The target is 50S ribosomal protein L25 from Buchnera aphidicola.

Target sequence: MIVLNGLKRKKSGTQNSRRLRLTENFPSIIYRKNLSSILISLNQNELLKIYDKIDNFKHKKFQIKLKKKNIFVKILEIQFHSFKHKFLHIDFLFLKKII

Starting minibinder sequence: SEIIENIIATTKDHIGIFARYGDRERGERAMRELNRVVREYEGKSIKEQVEAMLEVIKKYKVTVTEAHLRNLERVIREN

Computed backbone of the complex, before any changes:
Amino acid sequence: MIVLNGLKRKKSGTQNSRRLRLTENFPSIIYRKNLSSILISLNQNELLKIYDKIDNFKHKKFQIKLKKKNIFVKILEIQFHSFKHKFLHIDFLFLKKII
Amino acid sequence: SEIIENIIATTKDHIGIFARYGDRERGERAMRELNRVVREYEGKSIKEQVEAMLEVIKKYKVTVTEAHLRNLERVIREN
């Protein structure tokens, strides 16, 4: 089980994205069936270390740790930089809450 | 509504990425138009607001993920 540390985001996209880049984080979203999406940020260096280490990264399932709750997700799409080793955005699908 | 607020924030994420790593001028125009649409469509139905935001993406040919497009289309269909 791969564990990621996530932070819920404020809803202001443009200014929030600029601040996220300064802290080496990038925006992501967790889509939920029949529920509102969860806006999060992830750490660039943490994600790149995992990405470089494991095979089939896109097809893995992840546990995202959000303060006092953990959620189980899979990746829908990755938006990766065309020529830098850098995530731009990840779309996740919510699978279930983990206690 | 939380649905609209999340779609606004996520659409701004995609336009911001496009402006930074794609076409800066077109992305900046798209962002200005998105802000205008959000302001002018406040209080309209969820369907109307999301349709207007989708039109901004299309008009300026902003690169977004397929998951984002499918989510917008789903919200339009369900409302």

All structures and outcomes here are computed by a structural model, so they are plausible predictions that no measurement has confirmed.

## Step 1: H68F

H68F is far superior to the starting design by the score, and the variant becomes the incumbent. In helix 4 of the binder, histidine and phenylalanine both merely graze target Tyr31, and elsewhere binder Asp13 loses a hydrogen bond to target Ser17. The contacts do not explain the gain, although a more hydrophobic ring may settle the helix better.

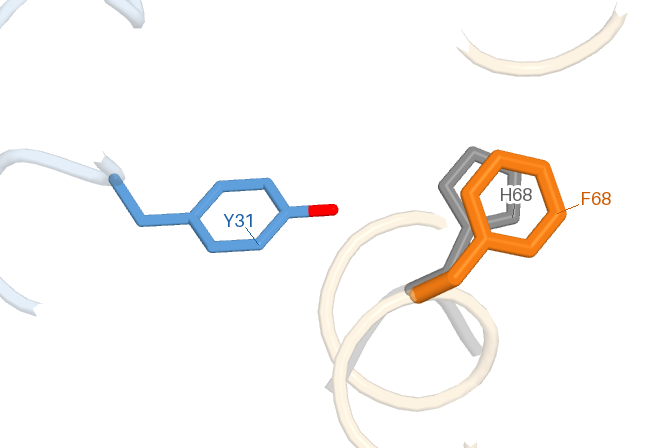
H68F near target Tyr31, with the old side chain in gray, the new one in orange and target residues in blue. Each close-up shows one of several predicted models, with close polar atoms joined by dashes; some don't hold up in repeat predictions, and the text doesn't count them.

## Step 2: E5D

E5D is predicted to be very harmful and is dropped. Binder Glu5, in helix 1, lies against target Lys11 and forms a salt bridge with it. Aspartate keeps the contact but loses the bridge. The charge is unchanged, so the likely problem is reach, since the side chain is one methylene shorter.

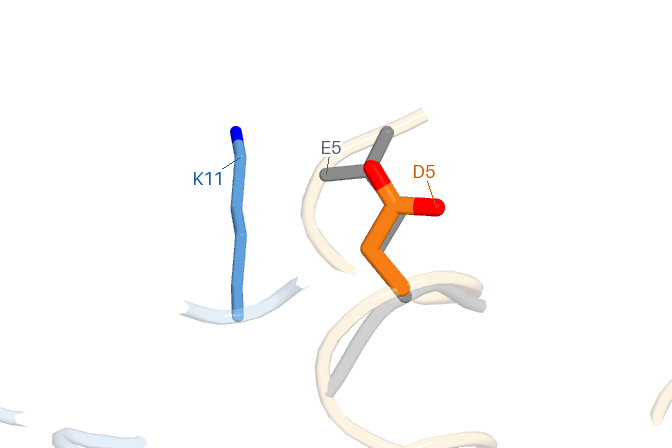
E5D beside target Lys11.

## Step 3: H14F and R20Q

Together, H14F and R20Q come out ahead in the prediction, and both join the incumbent. In helix 1, binder Phe14 rests on target His89 as the histidine did, but offers a less polar ring. Binder Arg20 only brushed target Arg21, and Gln20 has no lasting contact, while binder Thr65 loses touch with target Gln79. Better ring packing or the removal of a like charge could be responsible, and this step cannot separate them.

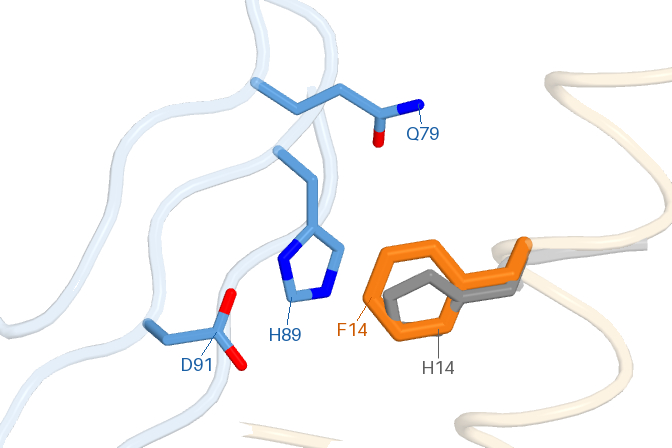
H14F among target Gln79, His89 and Asp91.

## Step 4: E66Q

E66Q is predicted to be harmless but no help, so the incumbent stands. Binder residue 66, in helix 4, hydrogen-bonds to target Glu77 through its backbone both before and after. Removing a negative charge near a glutamate might seem useful, but a main-chain bond can be indifferent to the side chain.

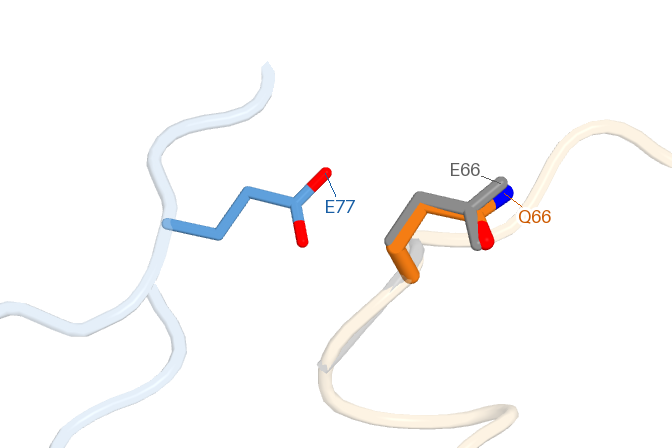
E66Q beside target Glu77.

## Step 5: F14S

F14S underperforms severely in silico and is discarded. Binder Ser14 loses the ring's contact with target His89 and finds no stable substitute. Along helix 1, binder Asp13 leaves target Pro27, binder Ile17 leaves target Leu88, and binder Tyr21 loses its hydrogen bond to target Lys86. New contacts at binder Asn6 and Thr65 do not compensate. A large ring here appears to seat this whole stretch of helix.

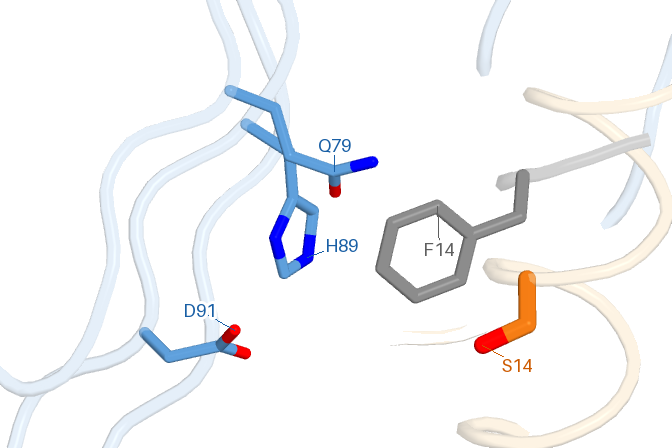
F14S with target Gln79, His89 and Asp91.

## Step 6: A67V and N71R

A67V with N71R is level with the incumbent by the score, and neither is kept. In helix 4, binder Val67 retains alanine's contacts with target Leu76 and Asp91 and its backbone hydrogen bond to target Glu77, while adding packing against target Tyr31 and Glu77. Binder Arg71 leans on target Tyr31 as asparagine did. Binder Tyr21 loses its bond to target Lys86. The larger side chains seem to fit, with no net return.

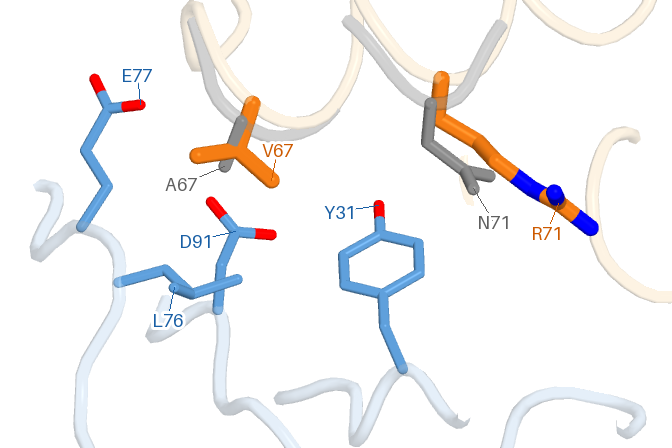
A67V and N71R with target Tyr31, Leu76, Glu77 and Asp91.

## Step 7: Y21F and E66K

Y21F and E66K are expected neither to help nor to hurt, leaving the incumbent in place. Without the hydroxyl, binder Phe21 cannot hydrogen-bond to target Lys86, but it stays against target His81 and Leu88 and also touches target Arg21 and Lys86. Binder Lys66 keeps the backbone bond to target Glu77 and forms no salt bridge, despite the complementary charge.

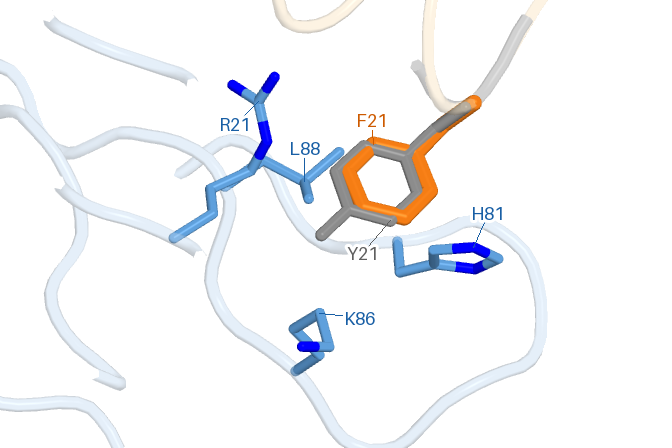
Y21F among target Arg21, His81, Lys86 and Leu88.

## Step 8: Y21R and F68L

The combination of Y21R and F68L comes out far behind in the prediction and is set aside. Binder Arg21 gives up tyrosine's contacts with target His81, Lys86 and Leu88 for a hydrogen bond to the backbone of target Phe80. Binder Leu68 gains a backbone hydrogen bond to target Tyr31, while binder Glu2 loses its bond to target Ser36. Replacing a packed ring with a positive charge in a basic neighborhood is a plausible cause, but the loss of binder Phe68 may also count.

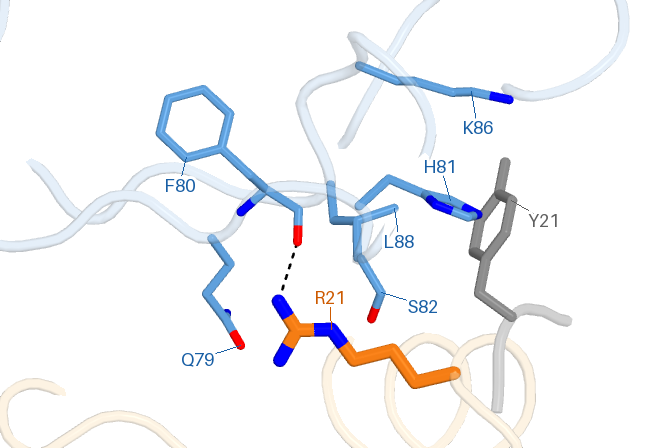
Y21R with nearby target residues, including Phe80, His81, Lys86 and Leu88.

## Step 9: Y21S and T65Y

Y21S with T65Y is far inferior by the score, and the incumbent stays. The model can no longer place the binder reliably, so only the old contacts offer clues. Serine removes the ring that covered target His81 and Leu88. Binder Thr65, in a loop, nestled against target Glu77 and hydrogen-bonded to target Asp91, a site where tyrosine may be too bulky. Either mutation could account for the result.

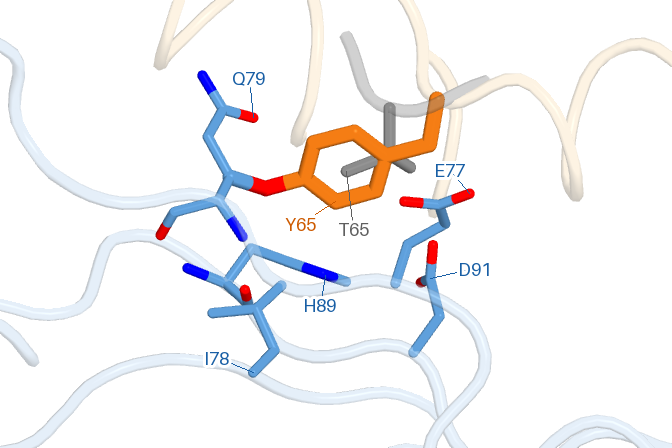
T65Y with surrounding target residues, including Glu77, Gln79 and Asp91.

## Step 10: N6D and I17L

N6D and I17L together are expected to hurt, and neither is adopted. In helix 1, binder Asp6 preserves asparagine's hydrogen bond to the backbone of target Ser37, touches target Leu39 and gains a salt bridge with target Lys11. Binder Leu17 stays on target Leu88 but trades target His89 for target Arg21. Altered packing, or the cost of partly burying a carboxylate, may outweigh the new bridge.

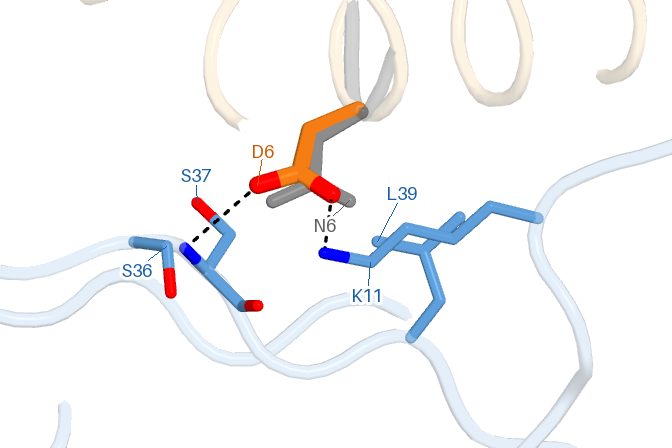
N6D with target Lys11, Ser36, Ser37 and Leu39.

## Step 11: A9V and N71H

A9V with N71H outperforms the incumbent in silico, and both mutations are carried forward. Binder Ala9, in helix 1, only skimmed target Lys11 and Leu39, whereas valine makes a firm hydrophobic contact with the leucine. Binder His71 lies against target Tyr31 as asparagine did, now with an aromatic ring. Binder Gln20 and Tyr21 also settle against target Arg21. Closer packing is a reasonable explanation, though neither mutation can claim it alone.

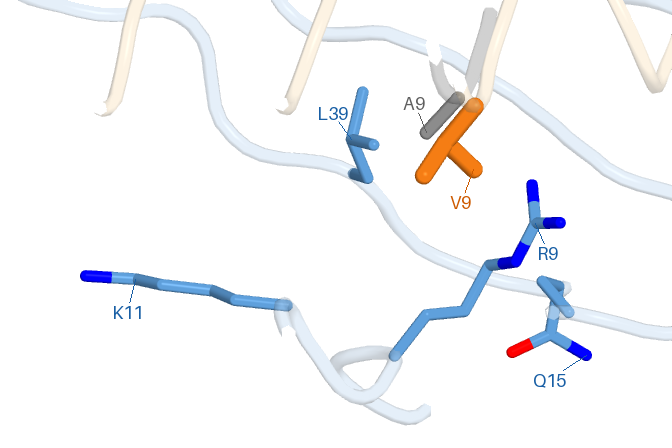
A9V with target Arg9, Lys11, Gln15 and Leu39.

## Step 12: D13N and R70Q

D13N paired with R70Q is predicted to be harmful and is not retained. Binder Asn13 still touches target Pro27, but the aspartate's salt bridge with target Arg9 becomes a neutral hydrogen bond. Binder Glu2 also loses a salt bridge with target Lys11, as binder Glu5 and Val9 come into contact with that lysine. Binder residue 70 has no persistent target contact in either form, which makes the lost charge at position 13 the likelier cause.

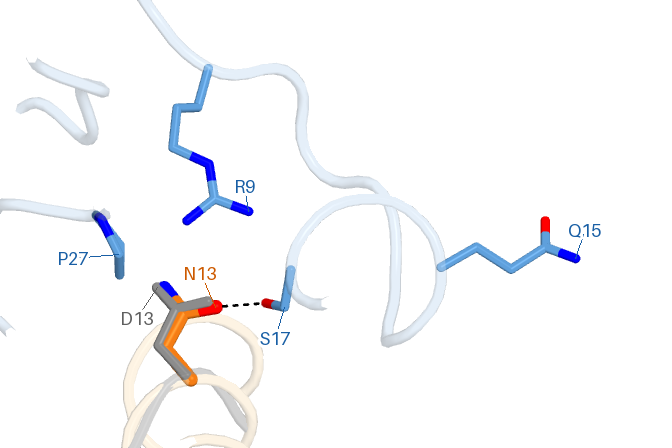
D13N with target Arg9, Gln15, Ser17 and Pro27.

## Step 13: D13H

D13H comes out far behind in the prediction and is rejected. No dependable binding arrangement emerges. Histidine lacks the negative charge that paired with target Arg9, and it brings a bulkier side chain next to target Pro27. Together with the asparagine result, this suggests that the site prefers a compact acidic residue.

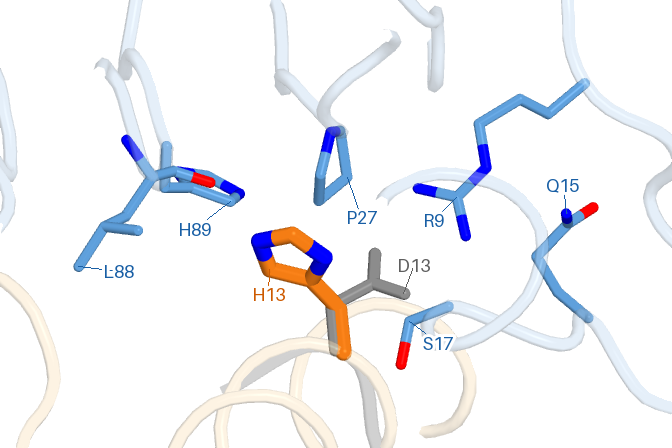
D13H laid onto the earlier design's pose, with target residues including Arg9, Ser17 and Pro27.

## Step 14: T10A and E42R

T10A with E42R performs on a par with the incumbent in silico, so neither is taken up. Binder Thr10, in helix 1, has only glancing contact with target Ile29, Leu39 and His89, and alanine still skims the isoleucine and leucine. Binder residue 42 sits in a loop and does not engage the target with either charge. Binder Phe14 slips off target Gln79 at no apparent cost. Both mutated side chains seem to contribute little.

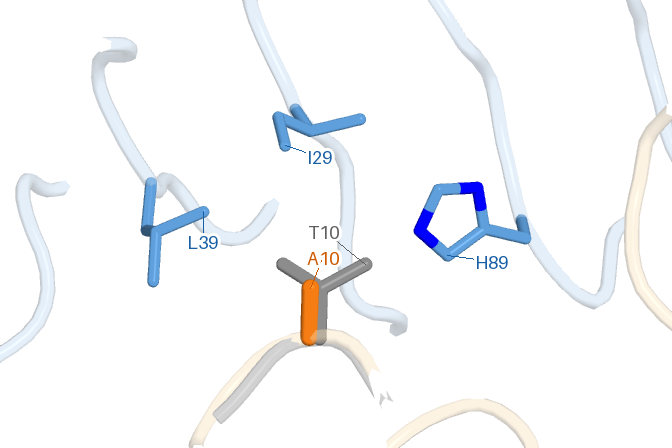
T10A near target Ile29, Leu39 and His89.

## Step 15: Q20R and E66K

Q20R and E66K are predicted to be neutral overall, and the incumbent is unchanged. Binder Arg20 stays against target Arg21 but replaces glutamine's hydrogen bond with a close approach of like charges. Binder Lys66 again keeps the backbone bond to target Glu77. Unless the two effects cancel, arginine is tolerated at position 20, which hints that H14F mattered more than R20Q in step 3.

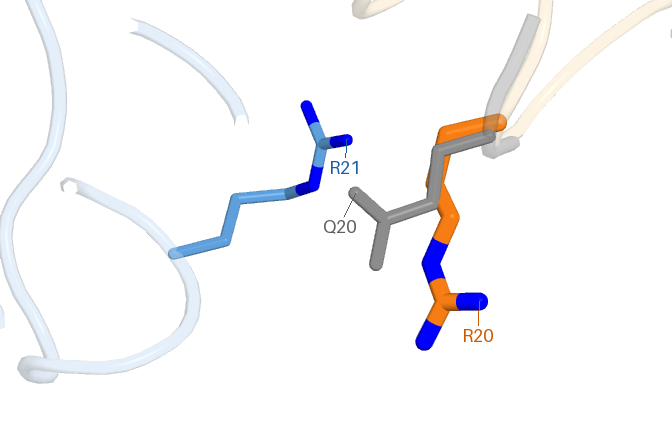
Q20R beside target Arg21.

## Step 16: N6A and T65E

N6A with T65E is expected to hurt badly, and both are discarded. The binder's placement becomes uncertain. Alanine cannot make the side-chain hydrogen bond from binder Asn6 to the backbone of target Ser37. Glutamate replaces binder Thr65, whose hydroxyl bonded to target Asp91, and would bring a negative charge close to that residue and target Glu77. Both changes look costly, but their shares are unknown.

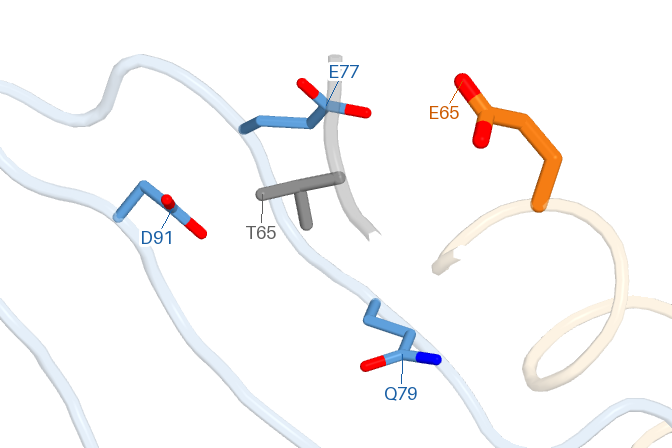
T65E laid onto the earlier design's pose, with target Glu77, Gln79 and Asp91.

## Step 17: A67D

By the score, A67D is inferior by a wide margin and is dropped. The model finds no convincing way to dock this variant. Binder Ala67 tucks against target Leu76 and Asp91 while its backbone bonds to target Glu77. Aspartate would press a charge against the leucine and near both acids. Since valine was accommodated in step 6, charge is a likelier problem than size.

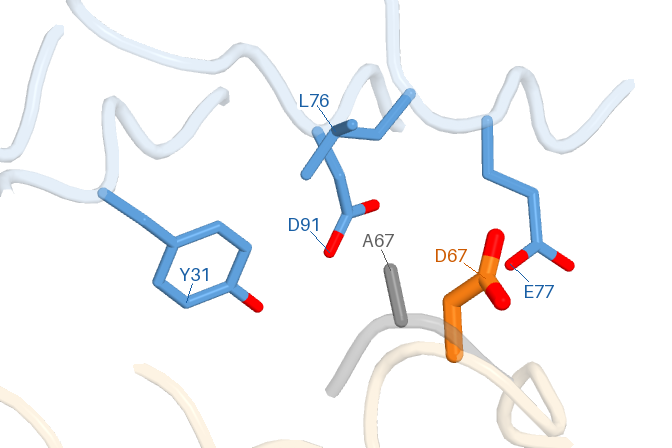
A67D laid onto the earlier design's pose, with target Tyr31, Leu76, Glu77 and Asp91.

## Step 18: Y21F

Y21F alone comes out about even in the prediction, so tyrosine stays. Binder Phe21 keeps the packing against target Arg21, His81 and Leu88 and loses only the hydrogen bond to target Lys86. This isolates the hydroxyl as dispensable. The poor outcomes of the arginine and serine variants, although each carried a second mutation, are consistent with the ring being what matters.

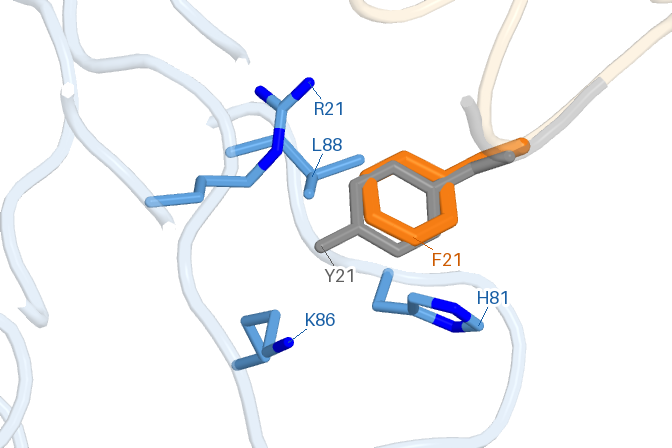
Y21F with target Arg21, His81, Lys86 and Leu88.

## The final design

The best design overall is the incumbent from step 11, carrying A9V, H14F, R20Q, H68F and N71H. It is far superior to the starting design by the score, and its interface is predicted with confidence.

Final sequence: SEIIENIIVTTKDFIGIFAQYGDRERGERAMRELNRVVREYEGKSIKEQVEAMLEVIKKYKVTVTEAFLRHLERVIREN

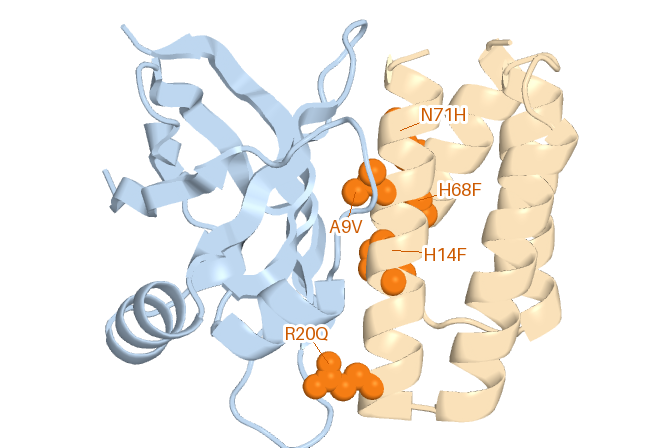
The whole final complex, with the target in pale blue, the binder in pale orange and the side chains that differ from the start as orange spheres.

## What the target wants

Along binder helix 1, the predictions favor acidic side chains that reach the target's basic residues, especially Asp13 against target Arg9. Target Lys11 pairs with binder Glu5 at first and binder Glu2 in the final design, and shortening Glu5 is predicted to be costly. They also favor a large ring at binder position 14 over target His89 and, less directly, tyrosine or phenylalanine at position 21 over target His81 and Leu88. On evidence from paired mutations only, the preferred binder residues include Asn6 at the backbone of target Ser37, Val9 against target Leu39 and Ile17 against target Leu88.

In and just before binder helix 4, the predictions favor small, uncharged residues facing the target's acidic patch: Thr65 bonded to target Asp91, and alanine or valine at position 67 beside target Leu76. Binder Phe68 is strongly preferred to histidine despite its slight contact, and binder His71 suits target Tyr31, though it was never tested alone. Binder position 66 works through its backbone and accepts any of the charges tried, while positions 10, 20 and 42 also appear tolerant.

The changes to avoid, by these predictions, are stripping the rings from binder positions 14 and 21, neutralizing or enlarging binder Asp13, and placing acidic side chains next to target Glu77 and Asp91 at binder positions 65 or 67.